Student: The surface this nanobody covers is a helical patch on its target, an EthD family reductase.

The target sequence is: MVKIGSFYPNGEGATFDMKYYCEVYVPLLREWFGEALKKVVVDQGIYGGEPDAPPFFRAMGQFYFDTEEEGVSAYFSNLSKMAVERPNFTNITPIIQISQVIVEE

The starting binder is: QVQLQESGGGLVQPGGSLRLSCAASGSSIRNYFLGWYRQPPGKQREWVATITHKGLKVYADSVKGRFAISRDNAKNTVYLQMNDLKPEDTAVYYCNAVNSGGQSWGQGTQVTVSS

The two are predicted to dock like this:
């Protein structure tokens, strides 16, 4: 199983519309990625690992696929559509990472 | 950033073959995801194929089994071998390179499949 992680760094002036992301953007990704997309986890940052630390990421979107081929195909076939949609919910440039899931319980 | 220049387009009959090349300059392609996109007449640009920096190749369903993407890091070039061409493959073909700095695009090369 492979995960494509989308991580939206927190910072001054950063904006993130979680309602649009969950209600509009994620459904679009489900439509575009189709049956290749097996699981979605969306996280909202609360705070960092220290008492006074703000969250390092405003939001995280985690998108799961059975294989690297399916994940990479889904991502690149929809790269332009995702780029068009991103200004509708954030001014943050996400950090993208493709990861192999080693443990899932 | 990387600059990209496509070549190898042209007029070909249905069932024919073409090989597209995309020469990169300004940076090594070694650390890029490389791809081909196409824009058919009157339609939006669509994804054709991608090859990762590790050599994983993925294709749109419409071209699987007919097209082959490859890369030559020593020549700083990405290729698209197009076989069994059909009239619906007629499009401007664009080379694309992606890294942490964003996307780079070539200017495109015309492929026309007509009898």
């Amino acid at each position: 199983m492979v995960k494509i992680g989308s991580f939206y760094p927190n910072g001054e002036g950063a904006t993130f519309d979680m309602k649009y992301y969950c209600e509009v953007y994620v459904p679009l990704l489900r439509e575009w990625f189709g049956e290749a997309l097996k699981k979605v986890v969306v996280d909202q940052g609360i705070y960092g690992g220290e008492p006074d630390a703000p969250p390092f990421f405003r939001a995280m979107g985690q998108f799961y696929f059975d294989t690297e081929e399916e994940g990479v195909s889904a991502y690149f076939s929809n790269l332009s559509k995702m780029a068009v949609e991103r200004p509708n919910f954030t001014n943050i440039t996400p950090i993208i990472q493709i990861s192999q899931v080693i443990v899932e319980e | 950033q990387v600059q990209l220049q496509e070549s190898g387009g042209g007029l070909v009959q249905p069932g024919g073959s073409l090989r597209l090349s995309c020469a990169a300059s300004g940076s090594s392609i070694r650390n890029y995801f490389l791809g081909w996109y196409r824009q058919p007449p009157g339609k939006q640009r669509e994804w054709v194929a991608t090859i990762t920096h590790k050599g994983l190749k993925v294709y749109a369903d419409s071209v699987k089994g007919r097209f082959a993407i490859s890369r030559d890091n020593a020549k700083n070039t990405v290729y698209l071998q197009m076989n069994d061409l059909k009239p619906e493959d007629t499009a401007v073909y664009y080379c694309n390179a992606v890294n942490s700095g964003g996307q780079s695009w070539g200017q495109g090369t015309q492929v026309t499949v007509s009898s």

What holds them together?

Tutor: All structures and outcomes here are computational predictions about the interface, not measurements. Numbering runs sequentially along each chain, without an antibody scheme. Target Phe76 is surrounded by binder Phe33 in CDR1, Thr50 in CDR2, Val98 in CDR3 and framework Trp47, while framework Tyr37 hydrogen-bonds to its backbone.

Student: Does the binder substitution Leu56→Ile leave binding intact?

Tutor: No, it is predicted to impair binding. Leu56, in CDR2, rests against target Glu68, Glu69 and Val72, whereas the isoleucine design has no reliable placement. The two side chains are the same size, so shape probably matters here.

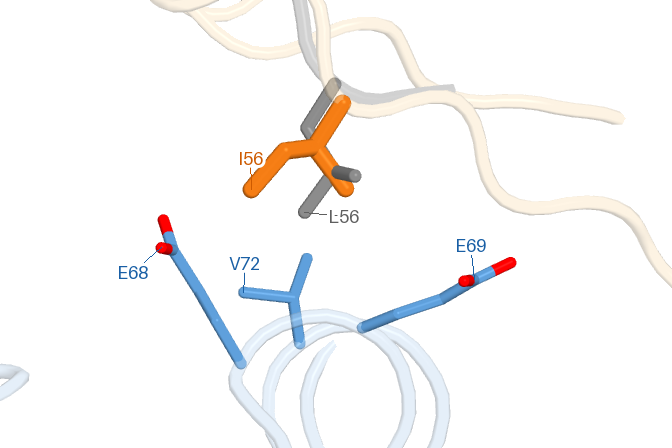
Binder Leu56→Ile beside target Glu68, Glu69 and Val72, with the old side chain gray, the new one orange and target residues blue. These views use one predicted model apiece and draw its polar contacts as dashes; the text follows the consensus of the predictions, so the two can differ.

Student: True or false: with Val58→Tyr, the binder no longer binds as well as the parent sequence, our best so far.

Tutor: True, it is expected to bind less well. Val58, in CDR2, lies against target Glu69, Val72 and Ser73. With tyrosine the binding geometry becomes uncertain, perhaps because the ring is too large to sit so near the helix.

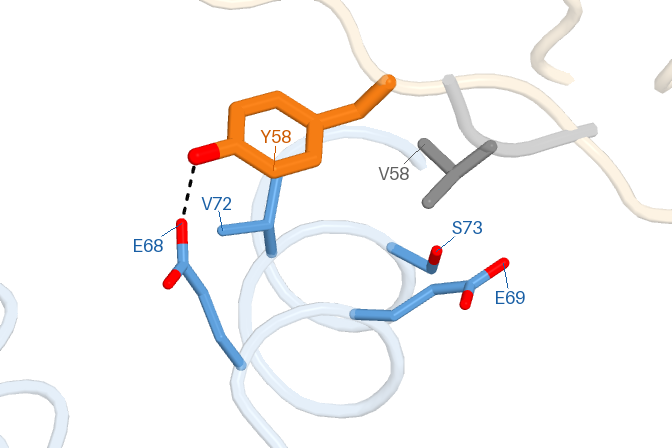
Binder Val58→Tyr with target Glu68, Glu69, Val72 and Ser73.

Student: Is binding better after Phe33→Leu with Leu56→Ile, or not?

Tutor: Not. It's predicted to be far worse, and no dependable complex emerges. Leu56→Ile alone costs less, so removing the binder's aromatic ring from beside target Phe76 seems to add to the damage.

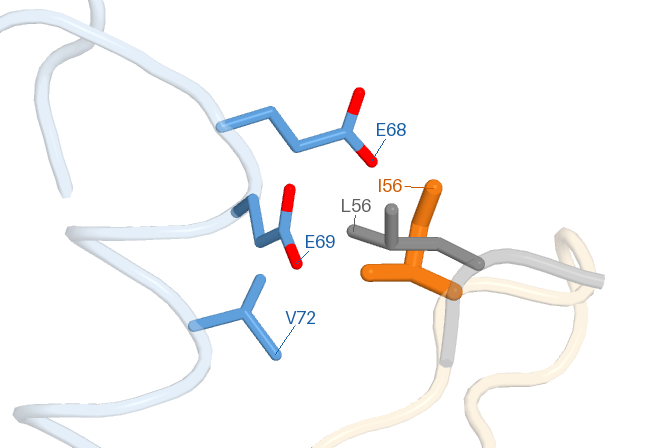
Binder Leu56→Ile with target Glu68, Glu69 and Val72.

Student: Does Phe33→Met hurt binding?

Tutor: No, computed binding is essentially unchanged. Methionine touches target Phe76 as phenylalanine does, suggesting that a flexible hydrophobic chain can stand in for the ring. With no gain, the parent sequence keeps Phe33.

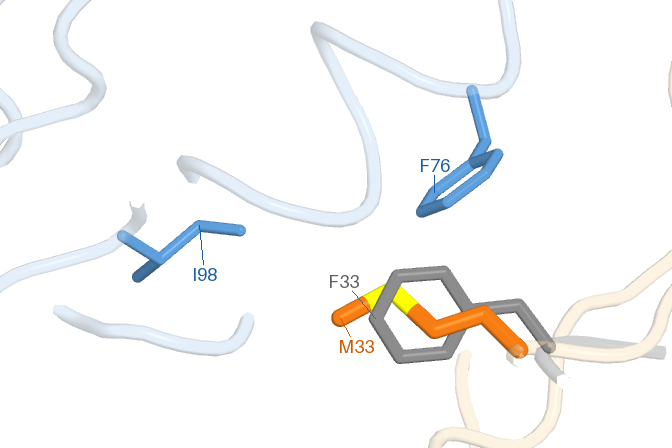
Binder Phe33→Met with target Phe76 and Ile98.

Student: Do Thr50→Leu and Val58→Trp leave binding intact?

Tutor: No, they severely impair predicted binding. Binder Thr50 meets target Phe76 and binder Val58 lies along the helix, but with both enlarged the nanobody finds no convincing position. Crowding is plausible, though the blame can't be apportioned.

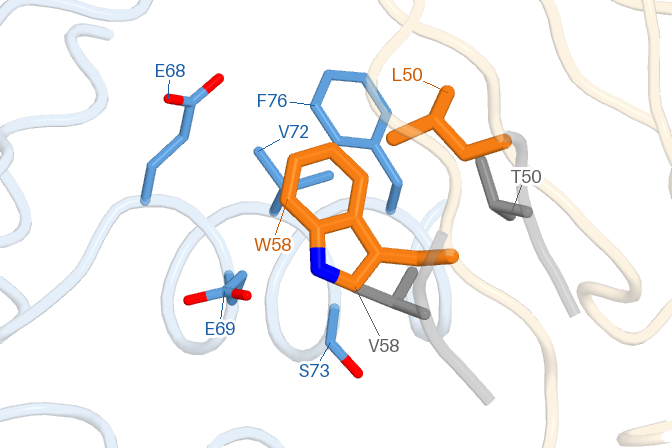
Binder Thr50→Leu and Val58→Trp with target Glu68, Glu69, Val72, Ser73 and Phe76.

Student: True or false: with Leu56→Ala, the binder falls short of the parent sequence.

Tutor: True, modelled binding is far weaker, with no trustworthy arrangement of the chains. Alanine is presumably too short to cover target Val72 and the carbon stems of Glu68 and Glu69 as leucine can.

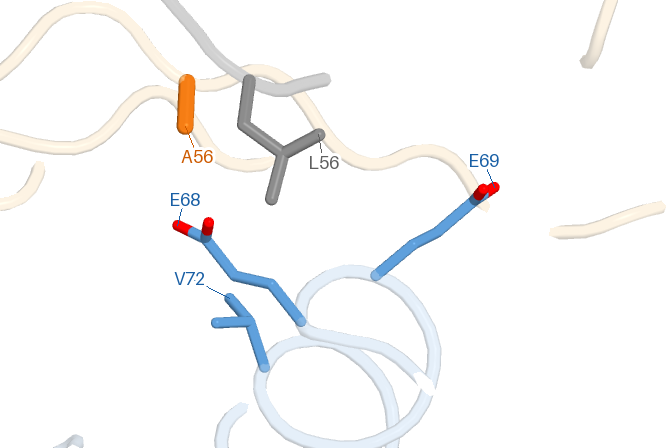
Binder Leu56→Ala with target Glu68, Glu69 and Val72.

Student: Is binding better after Leu56→Arg with Tyr59→Phe?

Tutor: No, the prediction is far worse. Arginine might seem a natural partner for target Glu68 and Glu69, but no credible complex supports that pairing. Binder Tyr59, in CDR2, only grazes target Ser73, so losing the leucine is the likelier cause, although this design doesn't separate the two.

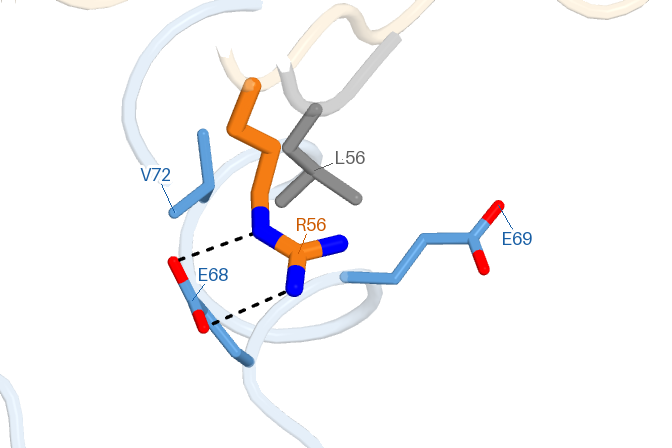
Binder Leu56→Arg with target Glu68, Glu69 and Val72.

Student: Does Thr52→Phe hurt binding?

Tutor: Yes, it hurts predicted binding badly. Thr52, in CDR2, just brushes target Val72, and with phenylalanine the binder can't be placed reliably. A large ring with no polar group may fit poorly there.

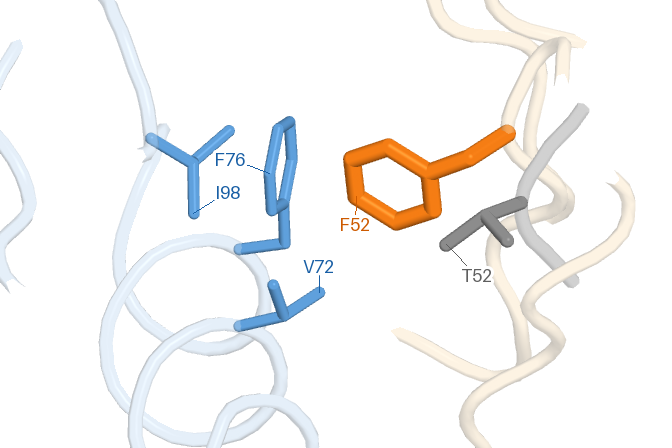
Binder Thr52→Phe with target Val72, Phe76 and Ile98.

Student: Does Phe33→Met with Thr50→Ile leave binding intact?

Tutor: No, expected binding drops sharply. Both original residues touch target Phe76, and the new pair yields no well-defined complex. Methionine alone is tolerated, which points to Thr50→Ile, by itself or in combination. Threonine's small size or its hydroxyl may be needed.

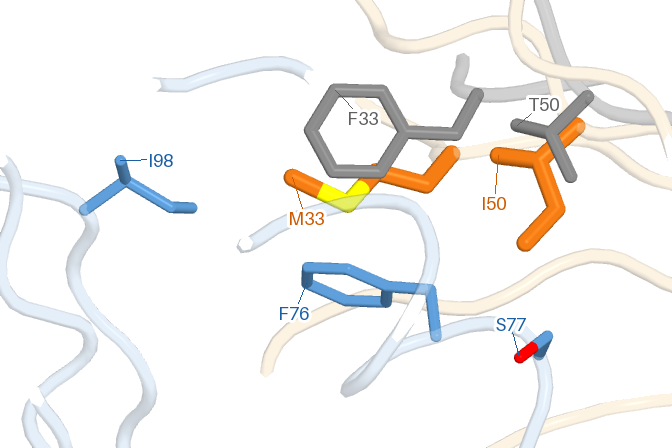
Binder Phe33→Met and Thr50→Ile with target Phe76, Ser77 and Ile98.

Student: True or false: with Gln103→Pro, the binder no longer matches the parent sequence.

Tutor: False; it is predicted to bind about as well. Proline gives up this CDR3 position's contact with target Leu79, and binder Val98 leaves target Phe76, so those contacts seem to contribute little. The parent sequence keeps Gln103.

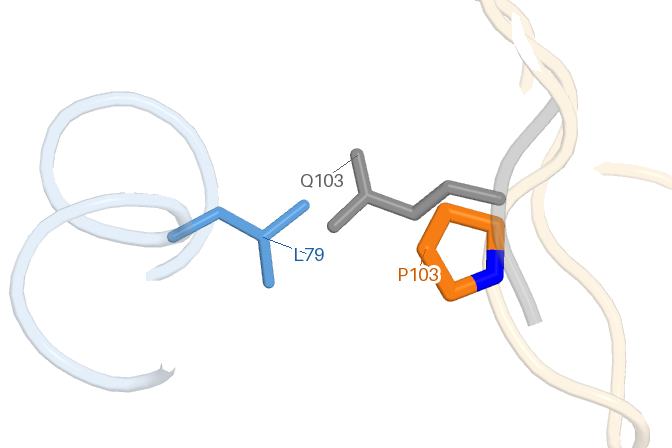
Binder Gln103→Pro with target Leu79.

Student: Is binding better after Phe33→Tyr with Val98→Phe, or not?

Tutor: Better, yes, in the prediction, and this becomes the parent sequence. Where valine touches only target Phe76, binder Phe98 also reaches Tyr75, Leu79 and Ile96. Binder Tyr33 keeps target Phe76 and adds Ile98. Elsewhere, binder Thr52 settles against target Val72, and binder Ser100 touches target Ile95 and hydrogen-bonds to the Ile96 backbone. The larger side chains appear to extend hydrophobic packing from the helix onto a neighboring strand, though neither earns the credit alone.

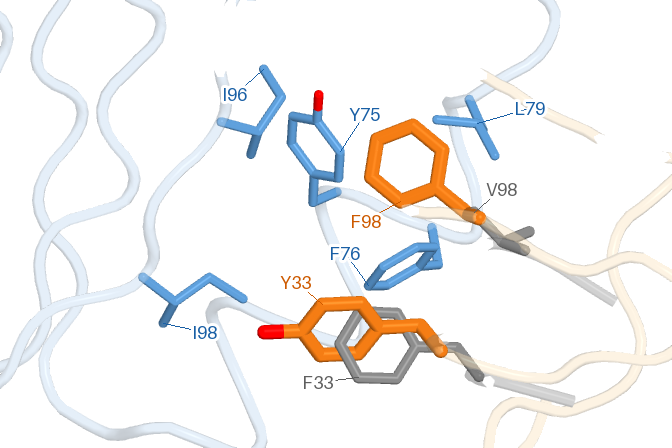
Binder Phe33→Tyr and Val98→Phe with target Tyr75, Phe76, Leu79, Ile96 and Ile98.

Student: Does Tyr33→His with Leu56→Ile hurt binding?

Tutor: Yes, computed binding suffers greatly, and the docking becomes uncertain. Histidine, smaller and more polar, may cover target Phe76 and Ile98 poorly, but Leu56→Ile is already unfavorable in the starting binder.

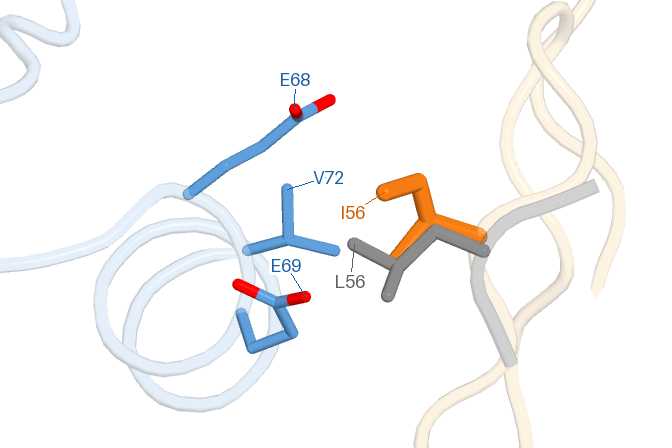
Binder Leu56→Ile with target Glu68, Glu69 and Val72.

Student: Do Tyr33→Ile and Thr50→Trp leave binding intact?

Tutor: No, modelled binding is far worse, without a reliable complex to inspect. Both positions border target Phe76 in the parent sequence. Removing one ring and inserting a bulkier one nearby probably distorts the pocket that receives it.

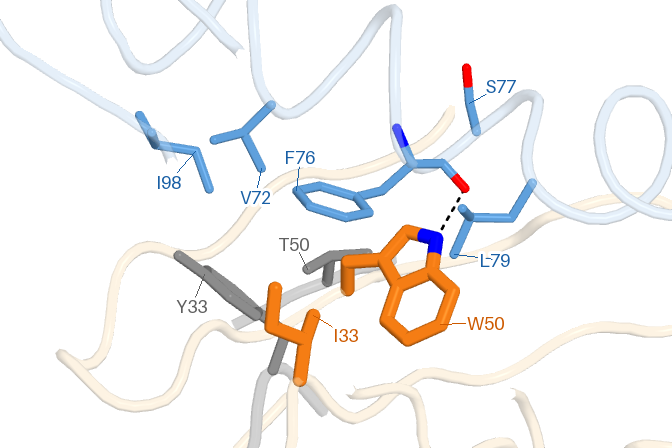
Binder Tyr33→Ile and Thr50→Trp with target Val72, Phe76, Ser77, Leu79 and Ile98.

Student: True or false: with Phe98→Val and Gly101→Arg, the binder no longer binds as well as the parent sequence.

Tutor: True, it is predicted to bind less well. Valine keeps target Phe76 but loses Tyr75, Leu79 and Ile96, and binder Tyr33 and Ser100 lose their strand contacts. Arg101, in CDR3, has no lasting target contact, like the glycine before it. The missing ring is the likelier explanation, though arginine may contribute.

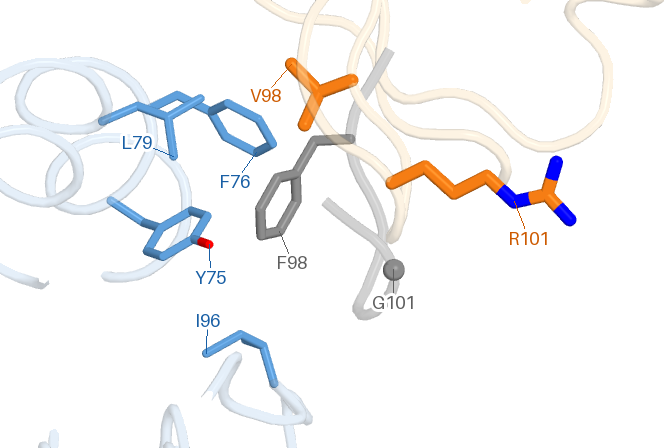
Binder Phe98→Val and Gly101→Arg with target Tyr75, Phe76, Leu79 and Ile96.

Student: Is binding better after Thr52→Tyr, or not?

Tutor: Not. It's computed to be worse. Tyrosine keeps target Val72 and both touches and hydrogen-bonds to Glu68, while binder Lys64 gains a salt bridge to target Glu69. However, binder Leu56 loses target Glu69 and Val72, and binder Val58 trades target Ser73 for Val72. The new polar contacts apparently don't repay the disturbed packing.

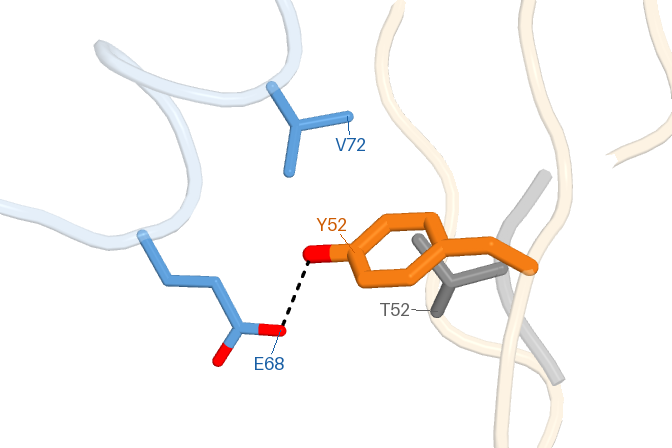
Binder Thr52→Tyr with target Glu68 and Val72.

Student: Does Gly101→Tyr hurt binding?

Tutor: No, it helps predicted binding and joins the parent sequence. Tyrosine lies against target Ile95, offering a broad surface that glycine lacks. Binder Ser100 gives up Ile95 but gains a backbone-to-backbone hydrogen bond with target Ile96. This closer fit to the strand seems to outweigh binder Leu56 losing target Val72.

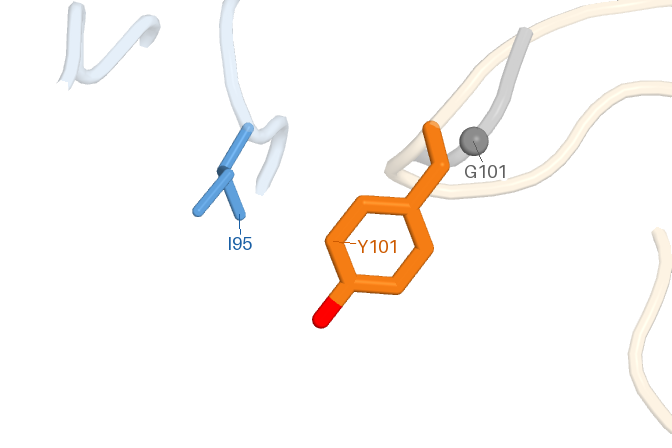
Binder Gly101→Tyr with target Ile95.

Student: Do Tyr32→Asn and His53→Thr leave binding intact?

Tutor: Yes, and they are predicted to improve it, so both are kept. Neither position, in CDR1 and CDR2 respectively, holds a stable target contact before or after. Elsewhere, binder Tyr33 gains a hydrogen bond to target Glu68, and binder Thr50 moves from target Phe76 to Val72. That valine also gains binder Val58 and loses Thr52, while binder Phe98 leaves target Leu79. The loops may settle differently, but the contacts don't clearly explain the gain or assign it to either substitution.

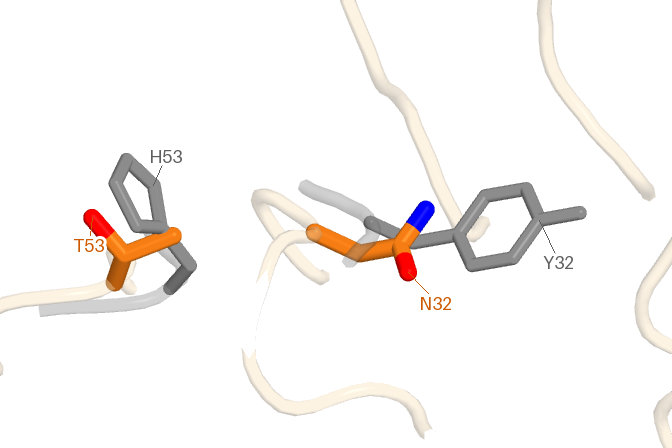
Binder Tyr32→Asn and His53→Thr, with no target residue near enough to be drawn.

Student: Which design is best overall?

Tutor: The one carrying Tyr32→Asn, Phe33→Tyr, His53→Thr, Val98→Phe and Gly101→Tyr. Its interface is confidently modelled, and its predicted binding is far better than the starting binder's.

Its sequence is: QVQLQESGGGLVQPGGSLRLSCAASGSSIRNNYLGWYRQPPGKQREWVATITTKGLKVYADSVKGRFAISRDNAKNTVYLQMNDLKPEDTAVYYCNAFNSYGQSWGQGTQVTVSS

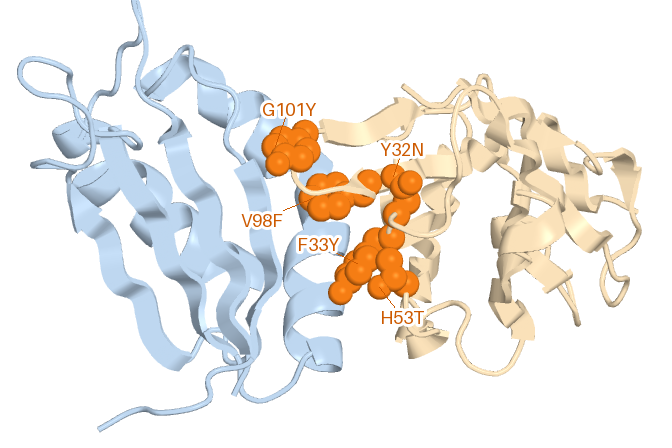
The whole final complex, with the target pale blue, the binder pale orange and side chains that differ from the start as orange spheres.

Student: So what does this target want from a binder?

Tutor: The predictions favor enclosing target Phe76 while reaching the strand from Ile95 to Ile98. On the binder, that means aromatic side chains at Tyr33, Phe98 and Tyr101, with Ser100 hydrogen-bonding to the strand's backbone. Framework Tyr37 and Trp47 hold the helix, though no substitution tests them, and Asn32 with Thr53 seems to help indirectly.

In CDR2, the predictions favor leucine at 56 and compact residues at Thr50, Thr52 and Val58. They disfavor shortening or rebranching Leu56 and putting rings at 52 or 58. Every design that enlarges Thr50 also fares badly, though always alongside another substitution. Added bulk appears useful where CDR3 meets the strand, and is best avoided where CDR2 already fits the helix.